The surface this binder covers centres on a loop of the target that carries a lysine, prolines, a histidine and a cysteine. Beside it lie a second cysteine-bearing turn, a strand with hydrophobic side chains and a helix rich in positive charge. The target is a DUF951 domain-containing protein from a Chloroflexota bacterium, and the binder is an antibody Fv. All structures and outcomes here are computed predictions, and none has been tested by experiment.

Target sequence: MAVEFHLGERLTLRKPHPCGGVEWRVERLGADVGIRCLTCGHYLLTPRRKLERAAKSHLPPASVEGAS

Starting design: VH: QVHLVQSGSELKKPGASVKVSCKASGYSFTKLIFKWVRQAPGQGLEWMGWILANSGKPAYAQGFTGRFVFSLDTSVDTAFLEISSLKTEDTGIYYCATQKLPQSVDLDDDEGFLEVWGRGTLVTVSS VL: QSVLTQPPSASGTPGQSVNISCSGSSSNINLYFPYWYQQLPGTAPKLLIYRFNKRASGVPDRFSGSKSDTSASLAISGLRSEDEADYYCATTVSSSPVQLFGGGTKLTVL

Predicted structure:
Amino acid sequence: MAVEFHLGERLTLRKPHPCGGVEWRVERLGADVGIRCLTCGHYLLTPRRKLERAAKSHLPPASVEGAS
Amino acid sequence: QVHLVQSGSELKKPGASVKVSCKASGYSFTKLIFKWVRQAPGQGLEWMGWILANSGKPAYAQGFTGRFVFSLDTSVDTAFLEISSLKTEDTGIYYCATQKLPQSVDLDDDEGFLEVWGRGTLVTVSS
Amino acid sequence: QSVLTQPPSASGTPGQSVNISCSGSSSNINLYFPYWYQQLPGTAPKLLIYRFNKRASGVPDRFSGSKSDTSASLAISGLRSEDEADYYCATTVSSSPVQLFGGGTKLTVL
């Protein structure tokens, strides 16, 4: 509820991939989130919390101001 | 630690082909991305593109989509740049560089930013 | 076309400080992750700065980097004769599969 990722969502990451790409697509949801680099096709399966910290363009959930 | 050895200088005539090699050691070859850079005499650096060692998928910068081909031979841990139909304007030093592909989005791991460069291969094209 | 603009030359005397600028063009270049490379005469380029302000292994702390949204700066304090080299900025371009180099700056230490 606090932070959600959606299938097909595009994320900009704070760390560029070595191919130079910064845009990724969410392709799997679960405890781990699967993302694919839109530049080179490299796929990563990463814990949700790590992705939340790595995403630059991900909006904070509406309830974050009440939780912190 | 990753180490790159590039092939020696080449002297070619216009219309010929050349194949520059870049042998990697010290890390799993298929976990690397290889990048190629051209430097014409007295000029700056130009990224030519890259190739993923795990899939062989290349990408080429604008201006390098024709006569330039990146390839790999995983049996000898080597990346290649082939230039066909050589022109005198192809004269220059060709560098390979490599980086480790990240296995996660871990922000504390800076290894994916650290590049290792070869010493360069001089290709001279003259009549 | 996206272009990174650097001054073609810079100079200083031993002990002085120098800044080398790198300007991106408009909306498709944001310089989120500027790199700086040093190329000593007759040698391959060497990574100097990554992630706009991080020094590569073995780079002295007199080299530092900074950025704004569309520009980056390499600062060299306490100039030494061995710093005489060509310096290139580079950045990721979100709409391109490859990095972009600036035109390079020739630093002369007088």

Binder residues are marked HC for the heavy chain or LC for the light chain, and unmarked residues belong to the target. Numbering runs sequentially along each chain and follows no antibody scheme.

At the outset, HC Ile33, HC Lys35 and HC Trp50 gather around the target's Pro18 and Cys19, and CDR-H2 covers Cys40. The long CDR-H3 stretches from the central loop to the helix at Lys50 and Ala54, while LC Phe33 and LC Thr92 add contacts along that central loop. Each trial is made on the best design so far, called the baseline, and is judged against it.

The first trial is HC Leu101Tyr, in CDR-H3, where the leucine only grazes the target's His17 and Pro18. Upon this substitution, the complex is predicted to form less readily. The variant has no reliable pose, so its contacts cannot explain the result, and the starting design remains the baseline.

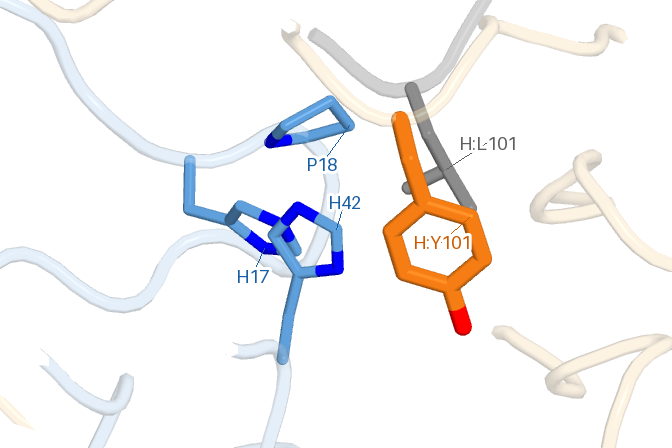
HC Leu101Tyr is shown with the old side chain in gray, the new one in orange, and target His17, Pro18 and His42 in blue. In every panel, a dashed line is a polar contact in that particular model; the text follows the consensus of the predictions, so the two can differ.

Next door, HC Pro102Tyr replaces a proline that rests on His17 and Pro18 and hydrogen-bonds through its backbone to His42. Were the binder to take on this substitution, the expected result would be essentially no change in binding. The tyrosine keeps those contacts, reaches Lys15 and Leu44, and hydrogen-bonds to the Lys15 backbone, while HC Val105 loses touch with Thr46. Gains and losses may cancel, and the tyrosine is not kept.

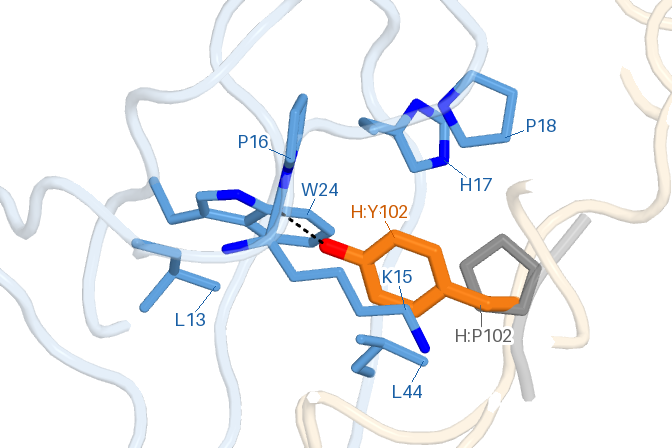
HC Pro102Tyr is shown among target residues including Lys15, His17, Pro18 and Leu44.

The third trial pairs HC Leu107Arg with LC Tyr32Ala. The leucine, in CDR-H3, lies against Arg14 and Ala54, and the tyrosine, in CDR-L1, has no lasting contact with the target. Relative to the baseline, the pair seems to leave predicted complex formation unaffected. Neither new residue settles on the target, HC Asp106 loses its backbone hydrogen bond to Lys15, and LC Arg51 comes up against that lysine despite their like charges. The leucine's contacts may be dispensable, but neither substitution is carried forward.

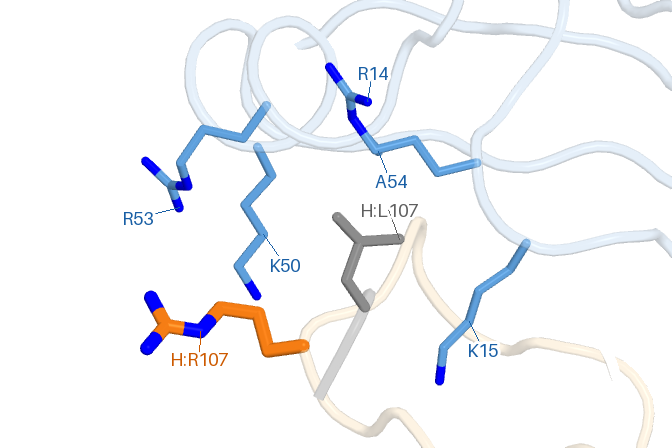
HC Leu107Arg is shown near target Arg14, Lys15, Lys50, Arg53 and Ala54.

HC Pro102Trp returns to the proline that sits on His17 and Pro18. Upon this substitution, the modelled complex forms far more readily, and the variant becomes the baseline. The tryptophan preserves the proline's contacts, including the backbone bond to His42, and adds Leu13, Lys15, Pro16, Trp24 and Leu44. Nearby, HC Val105 now meets Leu44 and HC Asp106 leans on Lys50. The broad indole probably fills a largely hydrophobic hollow that tyrosine, which misses Leu13, Pro16 and Trp24, only partly occupies.

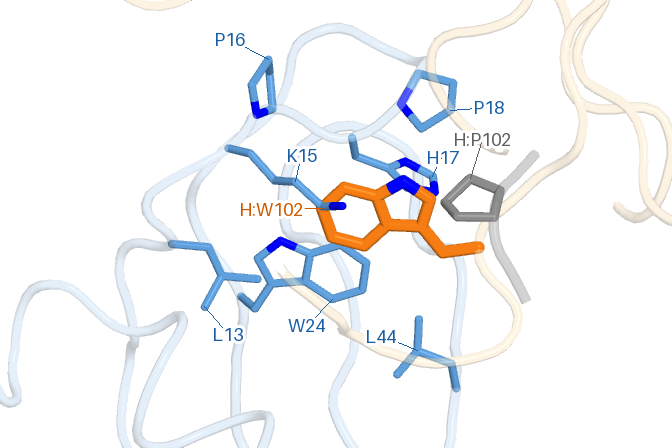
HC Pro102Trp is shown with target Leu13, Lys15, Pro16, His17, Pro18, Trp24 and Leu44.

The fifth trial, HC Leu101Phe, changes a leucine that now rests against His42. Were the binder to adopt it, the predicted result would be a loss of binding. The ring touches His17 as well as His42, and HC Ser104 gains a backbone hydrogen bond to Lys15. However, packing is lost between HC Lys57 and Cys40, HC Val105 and Leu44, and LC Phe33 and Lys15. Since tyrosine also fares worse here, an aromatic ring may be too bulky to let the surrounding loops settle. The leucine stays.

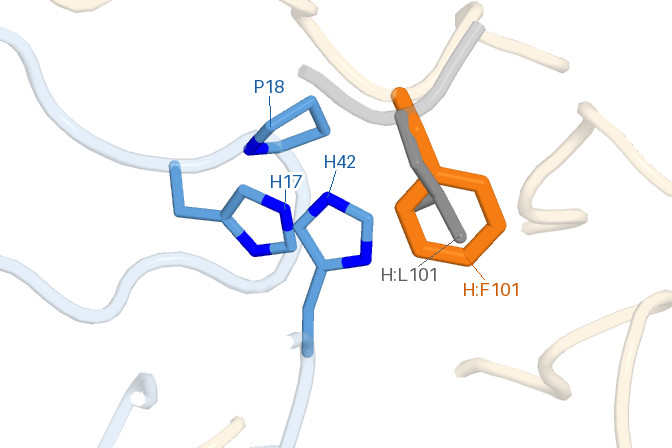
HC Leu101Phe is shown beside target His17, Pro18 and His42.

In CDR-H2, HC Leu52Phe enlarges a side chain that lies on the target's Cys40. Relative to the baseline, it seems to strongly disfavor complex formation in the prediction, and it is set aside. No dependable pose emerges, so it is only a guess that the rigid ring lacks room against this turn.

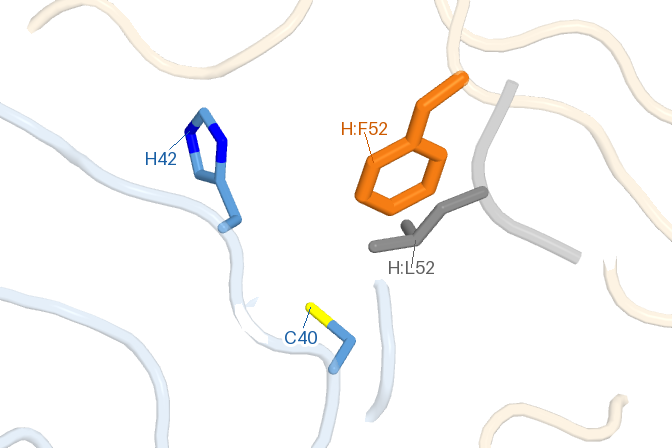
HC Leu52Phe is shown with target Cys40 and His42.

Close by, HC Trp50Asp replaces a tryptophan that spans Cys19 and Cys40 and hydrogen-bonds to the Cys19 backbone. Upon this substitution, the complex is expected to form far less readily, and the binder can no longer be placed with confidence. A short, charged aspartate presumably replaces neither the indole's nonpolar face nor its hydrogen-bond donor. The baseline keeps its tryptophan.

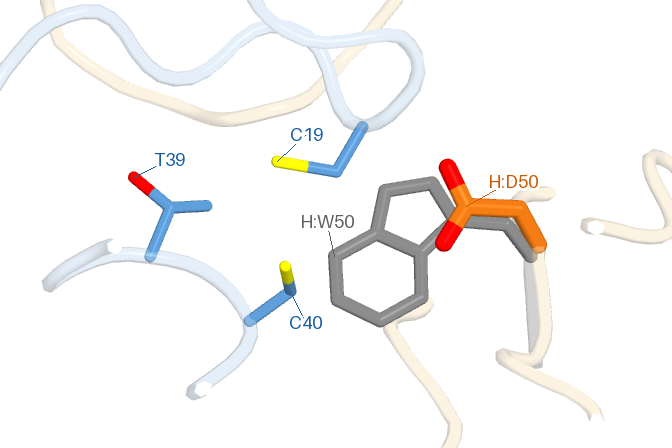
HC Trp50Asp is shown near target Cys19, Thr39 and Cys40, with the variant laid onto the earlier design's pose.

The eighth trial is LC Tyr32Val, at the CDR-L1 position that makes no consistent contact with the target. Were the binder to take on the valine, the computed result would be an improvement in binding, so it joins the baseline. The valine has no steady contact either, but its neighbour LC Phe33 regains a contact with Val22 that it has in the starting design. The effect may be indirect, through the shape of the loop, though the contacts do not establish this.

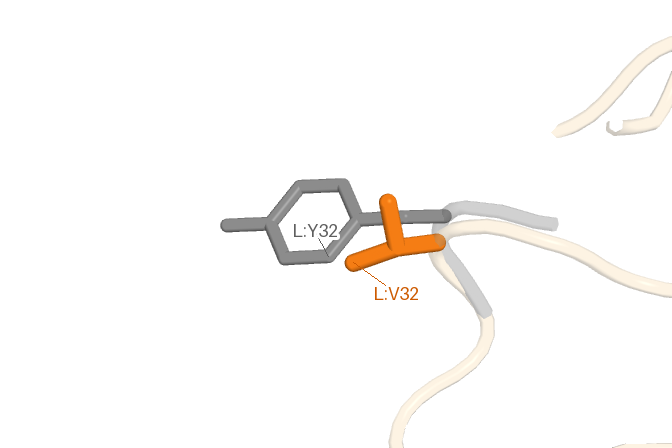
LC Tyr32Val is shown with the old binder laid onto the new pose and no target residue close enough to draw.

HC Trp102Arg exchanges the indole lying among Leu13, Trp24, Leu44 and the central loop for a long, positive side chain. Relative to the baseline, it appears to heavily disfavor formation of the modelled complex. The arginine merely brushes His42. HC Val105 picks up Ala54 but leaves Leu44, and packing also lapses between HC Lys57 and Cys40 and between HC Asp106 and Lys50. Size alone seems insufficient, probably because a positive charge is poorly suited to a nonpolar hollow beside Lys15. The arginine is dropped.

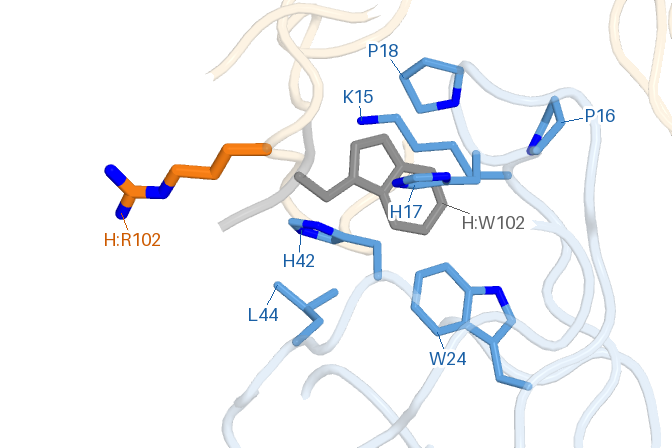
HC Trp102Arg is shown among target residues including Lys15, Trp24, His42 and Leu44.

The tenth trial combines HC Gly112Ser and HC Phe113Glu in CDR-H3. The glycine just reaches Pro18, and the phenylalanine lies over Lys15 and Pro16. Upon the double substitution, the complex is predicted to form more readily, and both changes enter the baseline. The serine hydrogen-bonds to Lys15, while the glutamate gives up Pro16 but lies along Lys15 and forms a salt bridge with it. Giving this lysine polar partners is a plausible reason for the gain, although neither substitution is tested alone and so neither can claim the credit.

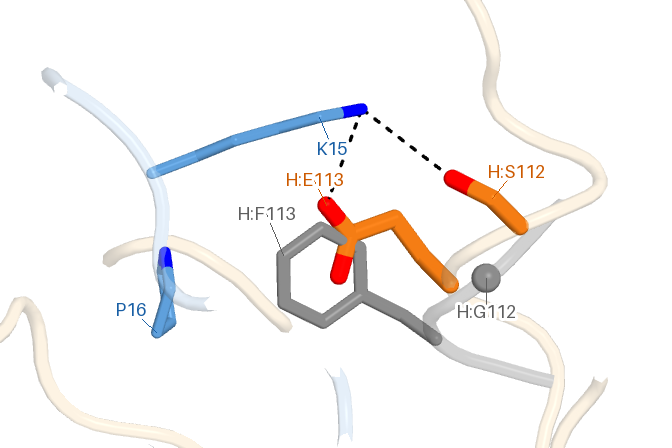
HC Gly112Ser and HC Phe113Glu are shown with target Lys15 and Pro16.

Next come HC Lys57Arg and LC Asn30Gly together. The lysine, in CDR-H2, touches Cys40, and the asparagine, in CDR-L1, has no regular partner on the target. Were the binder to accept both, predicted binding would be about the same. The arginine stays on Cys40 and hydrogen-bonds to its backbone, and the glycine's backbone bonds to the target's Lys56. Meanwhile, a salt bridge that the baseline makes between HC Asp108 and Arg53 disappears, perhaps offsetting the new bonds. Neither change is kept.

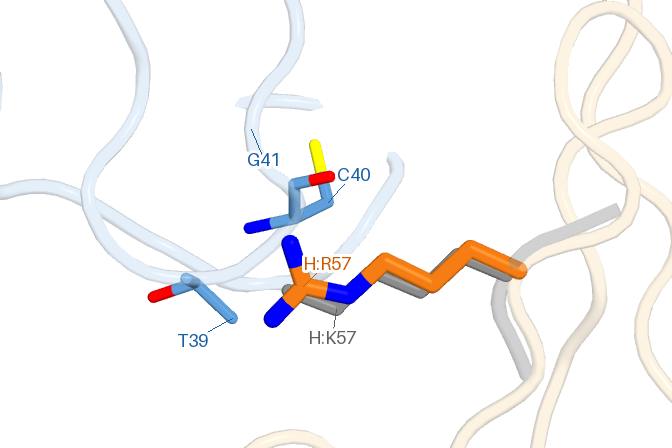
HC Lys57Arg is shown beside target Thr39, Cys40 and Gly41.

LC Gln99Met alters a CDR-L3 residue with no stable hold on the target. Relative to the baseline, it seems to leave computed complex formation unaffected. The methionine finds no steady partner either, which probably explains the indifference, and the glutamine remains.

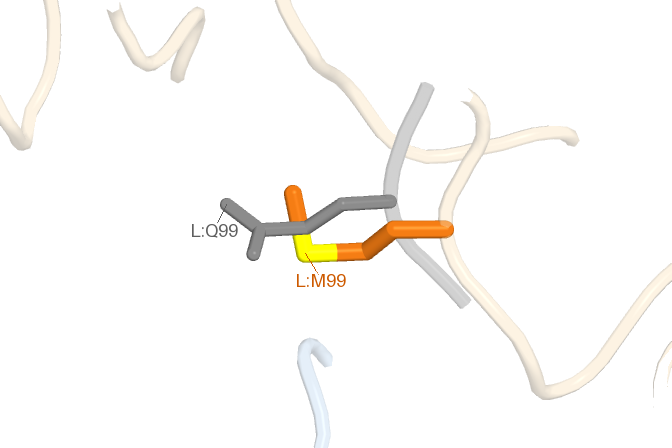
LC Gln99Met is shown with no target residue near enough to draw.

In CDR-L2, LC Phe52Asp puts a negative charge in place of a ring that makes no persistent target contact. Upon this substitution, the modelled complex forms about as readily as before. The aspartate also fails to engage, which suggests that an added acid offers little unless it can reach one of the target's basic residues. The baseline is unchanged.

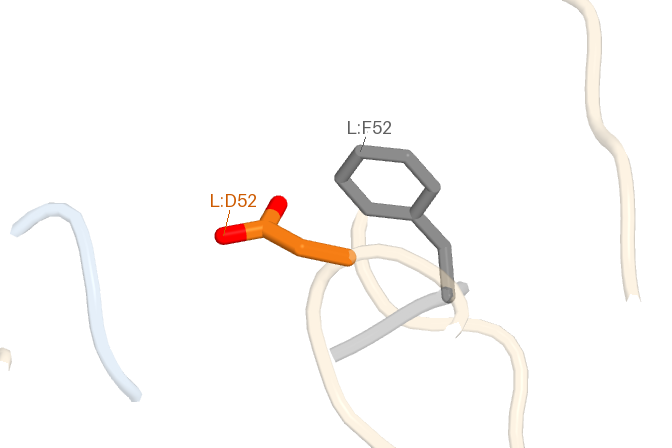
LC Phe52Asp is shown without target residues, as none lies close enough.

HC Trp102Pro puts the original proline in place of the tryptophan that reaches from the central loop to Leu13, Trp24 and Leu44. Were the binder to revert in this way, the expected result would be a large loss of binding. Proline holds on to His17, Pro18, Leu44 and the backbone bond to His42, but loses Leu13, Lys15, Pro16 and Trp24. The hydrogen bond from HC Ser112 to Lys15 goes too. The other adopted substitutions apparently cannot make up for the indole, which stays.

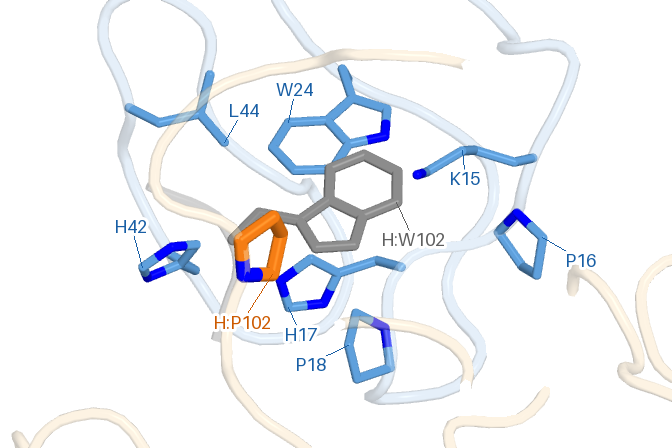
HC Trp102Pro is shown with target Lys15, Pro16, His17, Pro18, Trp24, His42 and Leu44.

The fifteenth trial joins HC Lys57Arg to LC Ser94Thr. The lysine rests on Cys40, while the serine, in CDR-L3, has no sustained contact. Relative to the baseline, the pair seems to make no difference to predicted complex formation and is not retained. The arginine still touches Cys40 and hydrogen-bonds to the backbones of Thr39 and Cys40, and the threonine makes no steady contact. Such bonds may do little more than replace bonds to water, which would fit both trials with this arginine.

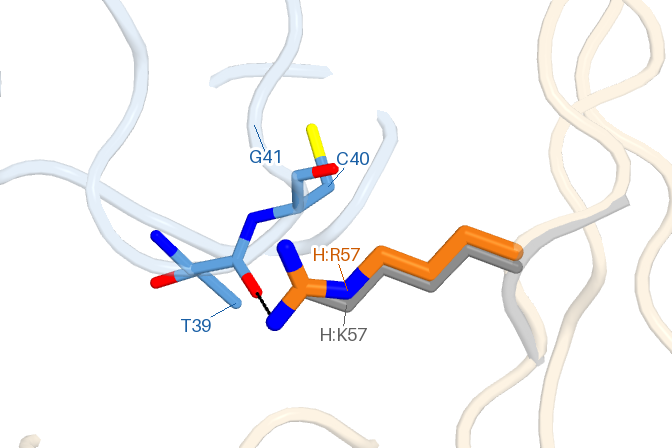
HC Lys57Arg is shown against the target turn formed by Thr39, Cys40 and Gly41.

HC Leu52Lys and HC Trp102Arg place positive charges where the leucine covers Cys40 and where the tryptophan sits by Leu13, Trp24 and Leu44. Upon these substitutions, the complex is predicted to form far less readily, and both are discarded. There is no trustworthy pose to inspect. The arginine is already very damaging alone, so this trial says little about the lysine.

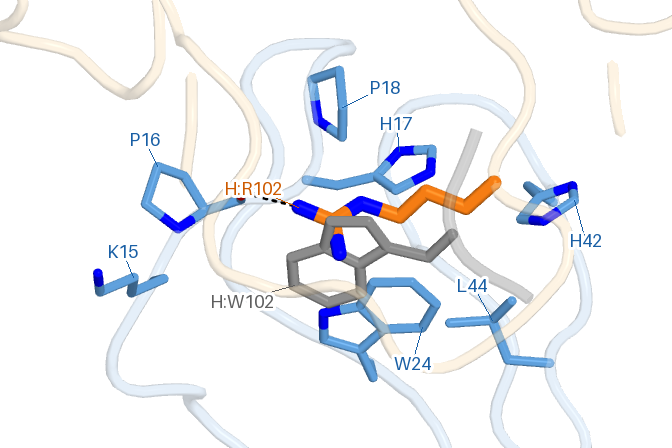
HC Trp102Arg is shown with target residues including Lys15, His17, Trp24 and Leu44.

The seventeenth trial combines HC Trp102Pro with HC Leu107Pro. The tryptophan occupies its hollow beside the central loop, and the leucine touches Arg14, Lys15 and Ala54. Were the binder to take on both prolines, the computed result would be a large loss of binding, so neither is adopted. HC Pro102 contacts only His17, Pro18 and His42, and HC Pro107 only Ala54. HC Val105 gains Lys50, Leu51 and Ala54 but loses its backbone bond to Thr46, while HC Ser104 leaves Thr46 and HC Asp106 stops leaning on Lys50. Removing the tryptophan could account for the outcome by itself, leaving the cost of HC Pro107 unknown.

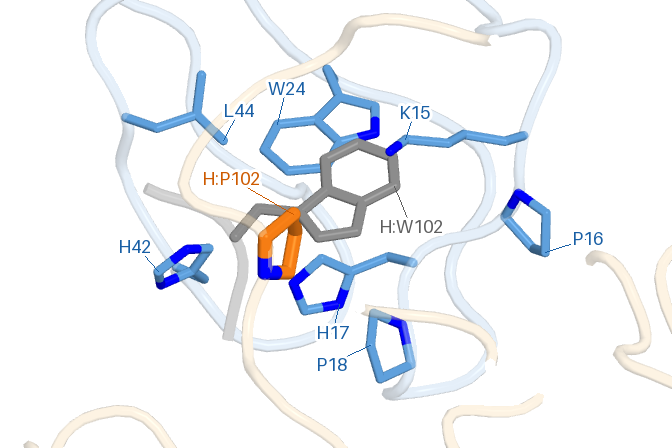
HC Trp102Pro is shown near target residues including His17, Pro18, Trp24 and His42.

The best design overall is the baseline set in the tenth trial, carrying HC Pro102Trp, HC Gly112Ser, HC Phe113Glu and LC Tyr32Val. It is predicted to bind far better than the starting design, and its interface is modelled with confidence.

Final design: VH: QVHLVQSGSELKKPGASVKVSCKASGYSFTKLIFKWVRQAPGQGLEWMGWILANSGKPAYAQGFTGRFVFSLDTSVDTAFLEISSLKTEDTGIYYCATQKLWQSVDLDDDESELEVWGRGTLVTVSS VL: QSVLTQPPSASGTPGQSVNISCSGSSSNINLVFPYWYQQLPGTAPKLLIYRFNKRASGVPDRFSGSKSDTSASLAISGLRSEDEADYYCATTVSSSPVQLFGGGTKLTVL

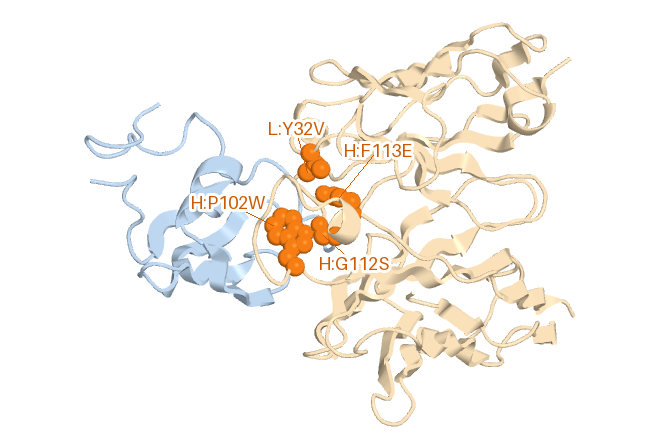
The whole final complex is shown with the target in pale blue, the binder in pale orange, and the side chains that differ from the start as orange spheres.

Above all, the predictions favor tryptophan at HC 102, where a broad aromatic face can cover the target's central loop and reach Leu13, Trp24 and Leu44. Tyrosine does no better there than proline, and arginine falls far short of tryptophan. They also favor polar partners for Lys15, supplied jointly by HC Ser112 and HC Glu113, and valine over tyrosine at LC 32, apparently for indirect reasons. HC Trp50 and HC Leu52 are best kept as a nonpolar cover for the target's cysteines, with HC Leu101 against His42. HC Asp106 and HC Asp108 pair with Lys50 and Arg53 on the helix, although no trial substitutes them.

The predictions argue against aromatic rings at HC 101, phenylalanine at HC 52 and aspartate at HC 50. They show no clear reward for extra hydrogen bonds from HC 57, or for the changes tried at LC 52 and LC 99. In these models, the target is best served by closely fitted nonpolar side chains at the centre of the site and acidic ones placed within reach of its lysines and arginines.